# Designing a minibinder for a DUF5606 protein

The target is a DUF5606 domain-containing protein from a Flavobacteriales bacterium.

Target sequence: MNLEGIIAITGKAGLFKVISQGNNAVIVESLTDKKRMPITARYQANTLEEIGIYTLEDTTPLSEIFDTISKKENAKQSIDHKVSKEELINYFEEILPNYDEERVYISDIKKVIQWYNALQTAGLIELPKAEKKTPKKKETTEKV

Starting binder sequence: GFARYESEEARARREEFRRAARYYFRRGDLDGFLEFFRARASAISSPTLRLEILRLIEEYRRRQ

Every structure and binding outcome described here is a computational prediction, not a measurement.

## The binder's third helix and N-terminal loop

Q: In the starting design, our first template, L54 sits in the third helix against target N24 and A41. In which direction does L54M push predicted binding?

A: Upward. M54 keeps both neighbours and also reaches target N23 and A25. Its flexible, unbranched side chain probably follows this loop more closely than leucine can. This candidate becomes the template.

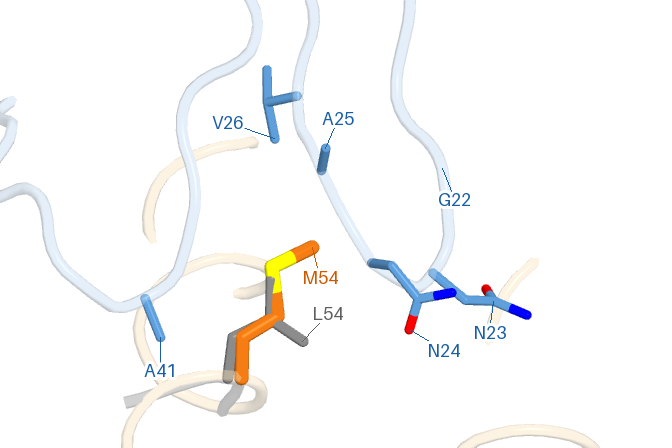
L54M beside target N23, N24, A25 and A41, with the old side chain gray, the new one orange and target residues blue. The close-ups each come from a single predicted structure, whose polar contacts are dashed; only those that persist from model to model count as bonds in the text.

Q: Binder G1 hydrogen-bonds through its backbone to target R103 and D108. F37, in the binder's second helix, touches target N23, while binder L56 has no lasting target contact. Is G1Q/F37R/L56M predicted to be favourable?

A: Yes, favourable. Q1 keeps the backbone bonds and adds contact with target Y105, R37 stays against N23, and M56 remains unengaged. Binder R55 gains a hydrogen bond to the target A41 backbone. These additions may help, but no single mutation can take the credit. All three enter the template.

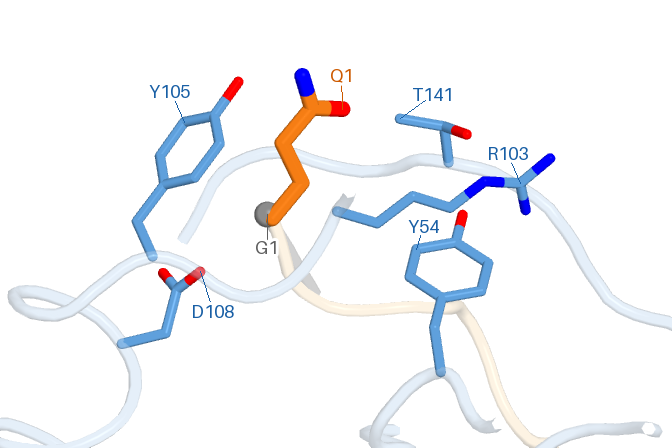
G1Q near target R103, Y105 and D108.

Q: Binder A3, in the N-terminal loop, pairs backbones with target G52 and nestles against target G52, Y54 and T59. Up, down or flat: how does A3I affect modelled binding?

A: Down, by a lot. I3 keeps the backbone bond but loses T59. A bulky, branched side chain probably fits poorly so close to the target strand. The template keeps A3.

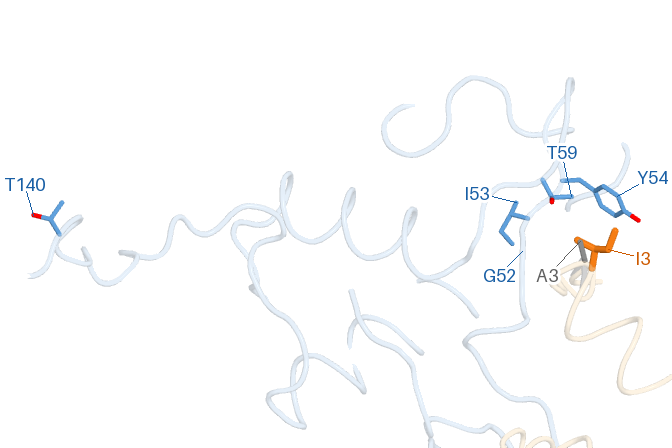
A3I beside target G52, Y54 and T59.

Q: Binder F2 sits among target I51, I53, D108, K111, V112 and W115. Binder T48 touches target N46 and T47 and hydrogen-bonds to E50, while binder R55 bonds to the target backbone at A41 and Y43. What is the expected effect of F2I/T48S/R55P?

A: It is expected to diminish binding greatly. The binder cannot be placed reliably, so there are no new contacts to interpret. Losing the aromatic ring, trimming threonine or putting proline inside a helix could each be responsible. The template stands.

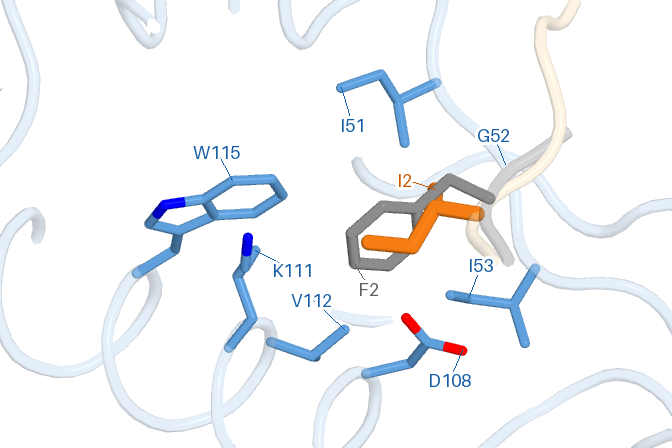
F2I with target I51, I53, V112 and W115.

Q: Binder Y5 pairs backbones with target E50 and touches target I51 and P61. Binder R11, in the first helix, has no persistent target partner, and M54 lies along target N23, N24 and A25. Which way does Y5F/R11M/M54L push predicted binding?

A: Sharply downward. F5 keeps the backbone bond and P61 but leans on E50 instead of I51. M11 stays unengaged, and L54 trades target A25 for A41. Undoing L54M plausibly contributes, though this candidate cannot separate the mutations. None is kept.

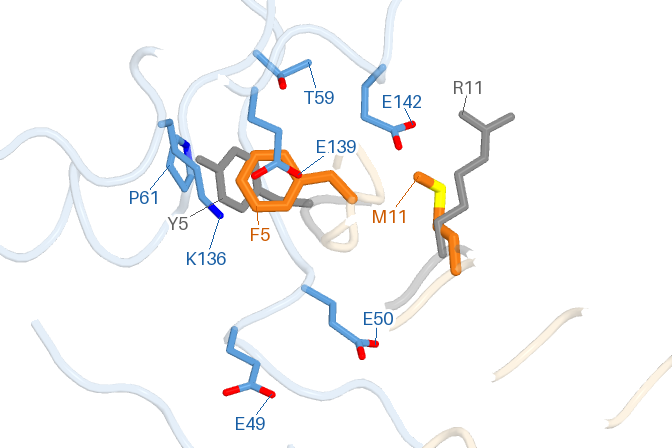
Y5F/R11M with target E49, E50, T59 and P61.

## Around target Q21 and E50

Q: Binder R50, in the third helix, hydrogen-bonds to target Q21 and rests against Q21 and G22. Binder R55 bonds to the target backbone at A41 and Y43. Is R50L/R55E a favourable change in the prediction?

A: No, highly unfavourable. L50 touches target Q21 and V26, and E55 touches A41, but the hydrogen bonds are gone. Neither new side chain can donate one as arginine does, which may explain the loss. Binder R62 also approaches the similarly charged target R42. The template is unchanged.

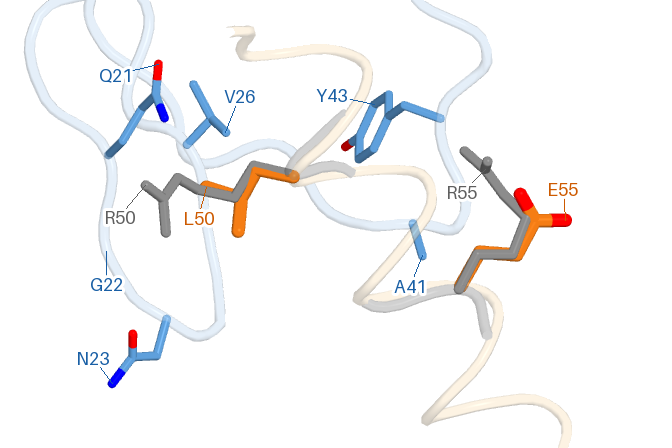
R50L/R55E with target Q21, V26, A41 and Y43.

Q: The next candidate changes only binder R50, the hydrogen-bond partner of target Q21. Is computed binding up, down or flat with R50L?

A: Down. L50 still touches Q21 without bonding to it, and the binder's backbone bond to Q21 moves from S45 to I44. This site seems to prefer a polar partner. The drop is smaller than with R50L/R55E, suggesting that R55E does additional harm there. The template stands.

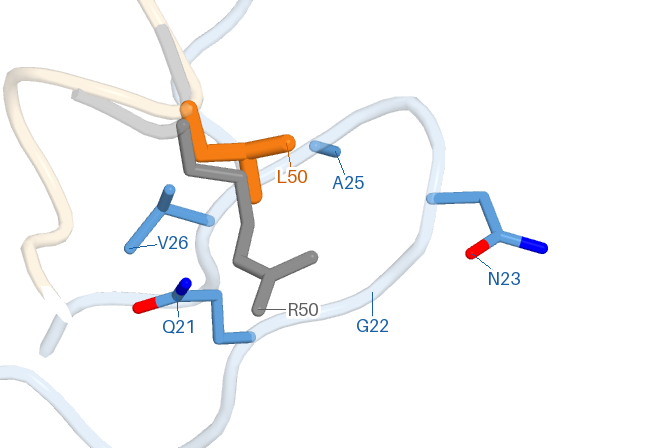
R50L beside target Q21, G22 and V26.

Q: Binder P47 begins the third helix, against target V18 and Q21. What effect on binding is expected from P47L?

A: It is expected to diminish binding. L47 meets target V26 and T47 instead. Binder R4 gains a hydrogen bond to target N46, but binder R14 loses its salt bridge to target E50, and binder S45 its bond to Q21. The larger side chain may unseat the start of the helix. P47 stays.

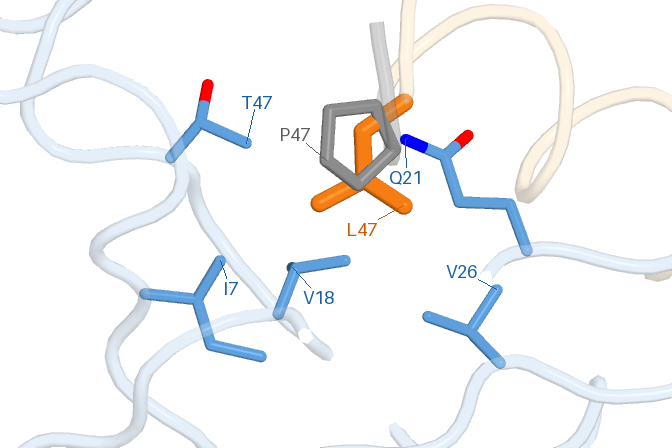
P47L among target V18, Q21, V26 and T47.

Q: Binder E6 lies near the equally negative target E50, and binder E8 has no regular target contact. Binder T48 touches target N46 and T47 and hydrogen-bonds to E50. In which direction does E6N/E8P/T48E move predicted binding?

A: Far downward. N6 only grazes E50, and P8 stays unengaged. E48 touches target A45 and bonds to the T47 backbone, but brings a negative charge beside E50, which also loses its bond to binder S46. Repulsion is a plausible cause, although proline in the first helix could matter too. The candidate is dropped.

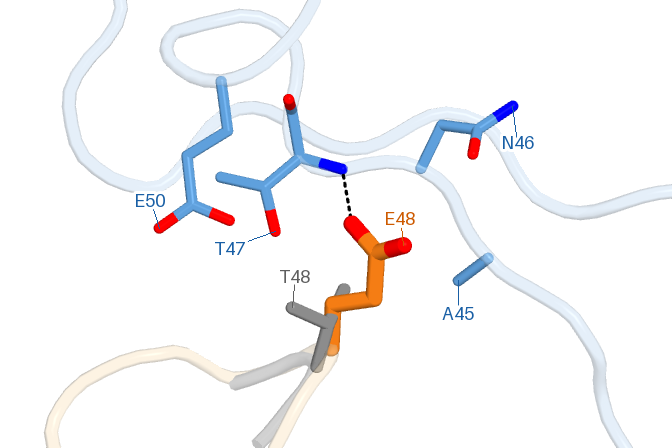
T48E beside target A45, N46, T47 and E50.

Q: Binder P47 still rests against target V18 and Q21. Would P47I be favourable for modelled binding?

A: No, unfavourable. I47 contacts target I7, V26 and T47, while binder R14 and S46 lose their links to target E50. Leucine and isoleucine both find new neighbours at the cost of the salt bridge, so compact, rigid proline probably positions this region better. The template retains it.

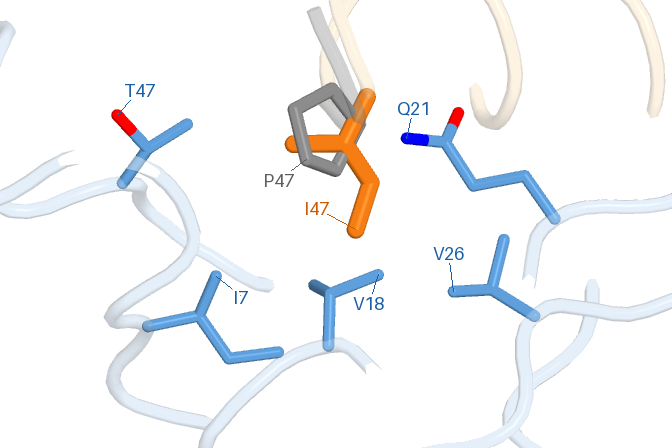
P47I among target I7, V18, Q21, V26 and T47.

## The target's W115 pocket and N23 loop

Q: Binder F2 occupies the pocket lined by target I51, I53, D108, K111, V112 and W115. Up, down or flat: what does F2H do to predicted binding?

A: Down, steeply. The binder shifts, and H2 touches target Y105 instead. Binder Q1 and A3 lose their backbone bonds to the target, although binder T48 makes new bonds. Histidine is probably too polar for this largely hydrophobic pocket. The template keeps F2.

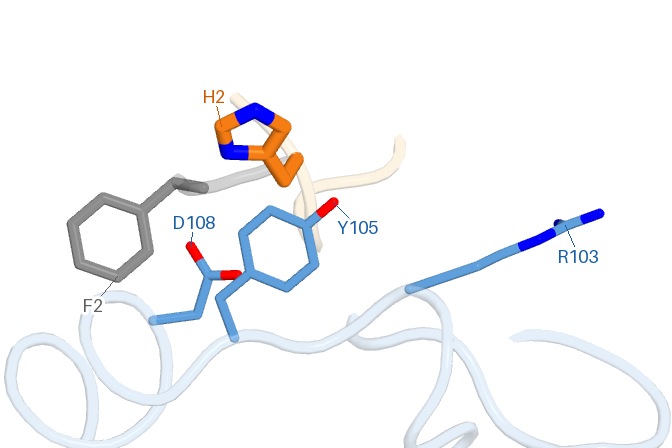
F2H near target R103, Y105 and D108, with the old binder overlaid on the new pose.

Q: Binder M54 follows the target loop at N23, N24 and A25. How is M54Y expected to affect binding?

A: It is expected to weaken it. Yet Y54 keeps those neighbours, adds target V26, T40 and A41, and hydrogen-bonds to the target backbone at G22 and A25. Binder R55 does lose its bond to target A41, but the contacts do not clearly explain the result. The rigid ring may be harder to accommodate. M54 stays.

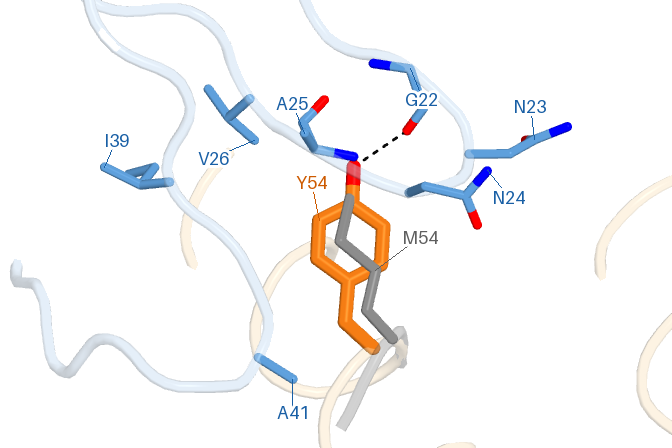
M54Y with target G22, N23, N24, A25, V26 and A41.

Q: The binder's own A41, in its second helix, has no stable target contact. Binder R50 hydrogen-bonds to target Q21 and lies against Q21 and G22. Which way does A41Q/R50N push computed binding?

A: Upward. N50 keeps the Q21 bond and adds one to the G22 backbone. Binder Q41 just brushes target N23, whose backbone gains a bond from binder R37. Unlike leucine, asparagine preserves hydrogen bonding, and its short reach may suit this site, though neither mutation is tested alone. Both join the template.

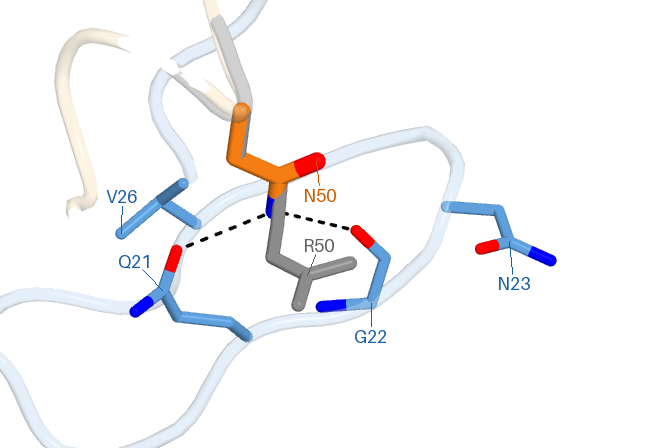
R50N beside target Q21, G22 and N23.

## The interface rim and the binder's N-terminus

Q: Binder R11, in the first helix, makes no sustained contact with the target. Is R11A predicted to be favourable?

A: Neutral, neither favourable nor harmful. A11 is equally unengaged, which probably explains the tolerance. A hydrogen bond appears between binder Q41 and target N23 without evident benefit. The template stays as it is.

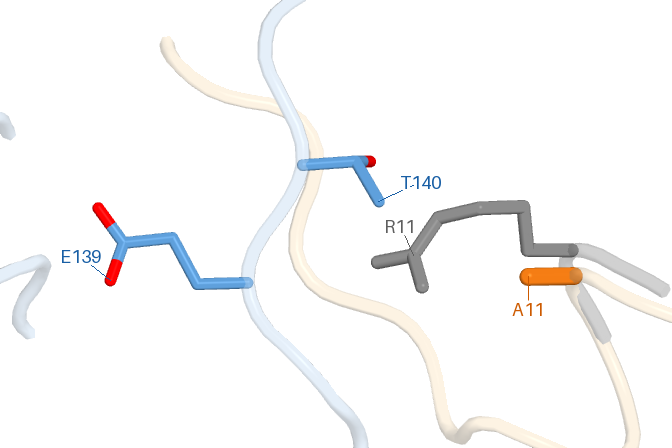
R11A with target E139 and T140.

Q: Binder E58, late in the third helix, forms a salt bridge with target R42. Does E58D leave modelled binding up, down or flat?

A: Essentially flat. The shorter D58 loses the bridge and only skims target A41. This charge pair seems to contribute little, perhaps because water competes for it. The template keeps E58.

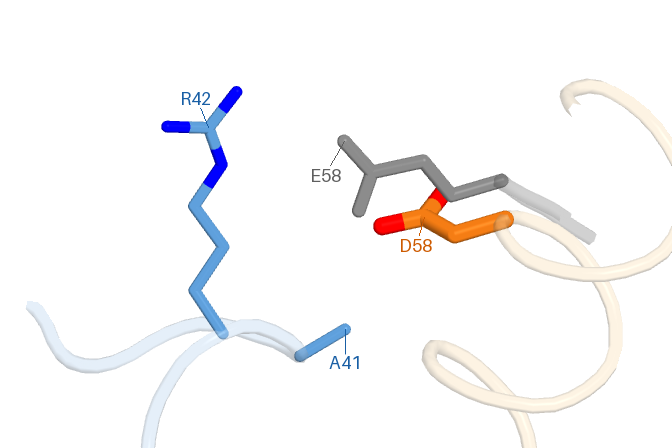
E58D near target A41 and R42.

Q: In the template now carrying A41Q/R50N, F2 still sits among target I51, I53, V112, W115 and their neighbours. What is the expected effect of F2H here?

A: It is again expected to diminish binding greatly. H2 finds no lasting partner, binder Q1 loses target R103 and Y105, and binder A3 no longer nestles against target G52. A large loss on both templates suggests that phenylalanine anchors the whole N-terminal segment. F2 stays.

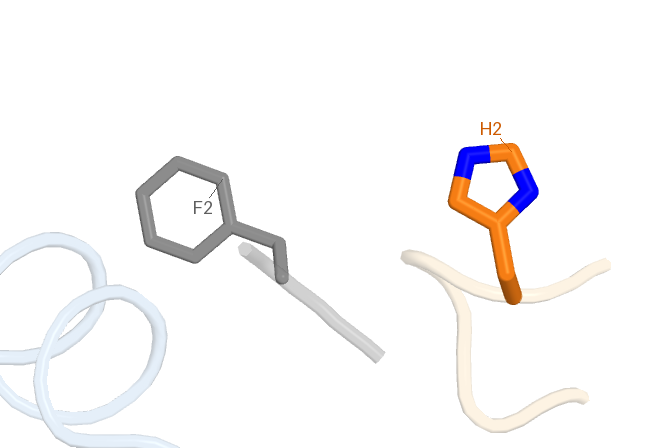
F2H, with the old binder overlaid on the new pose.

## The whole interface

The best design is the last template, carrying G1Q/F37R/A41Q/R50N/L54M/L56M. It is predicted to bind far better than the starting design, and its interface is modelled with confidence.

Final binder sequence: QFARYESEEARARREEFRRAARYYFRRGDLDGFLEFRRARQSAISSPTLNLEIMRMIEEYRRRQ

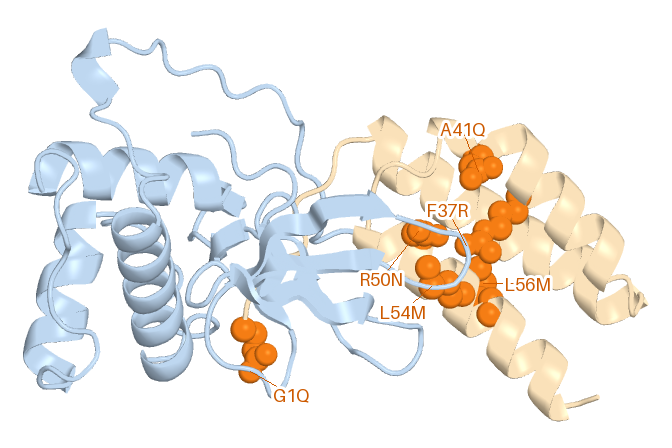
The final complex, with the target pale blue, the binder pale orange and side chains that differ from the start as orange spheres.

At the binder's N-terminus, the predictions favour phenylalanine at position 2 for the hydrophobic pocket and small alanine at 3, with the backbones of residues 1, 3 and 5 hydrogen-bonded to the target.

Along the binder's third helix, they favour proline at 47, a hydrogen-bond donor such as asparagine at 50 and flexible methionine at 54. The best design also keeps binder T48 bonded to target E50 and binder R55 bonded to the target backbone, though these are changed only in combinations. Binder L51, against target V26, I39 and T40, is never varied. Binder positions 11 and 58 tolerate alanine and aspartate, respectively.

The predictions argue against histidine at binder position 2, branched bulk at 3 or 47, leucine at 50 and tyrosine at 54. Less directly, they also discourage glutamate at 48 or 55 and new prolines in the helices.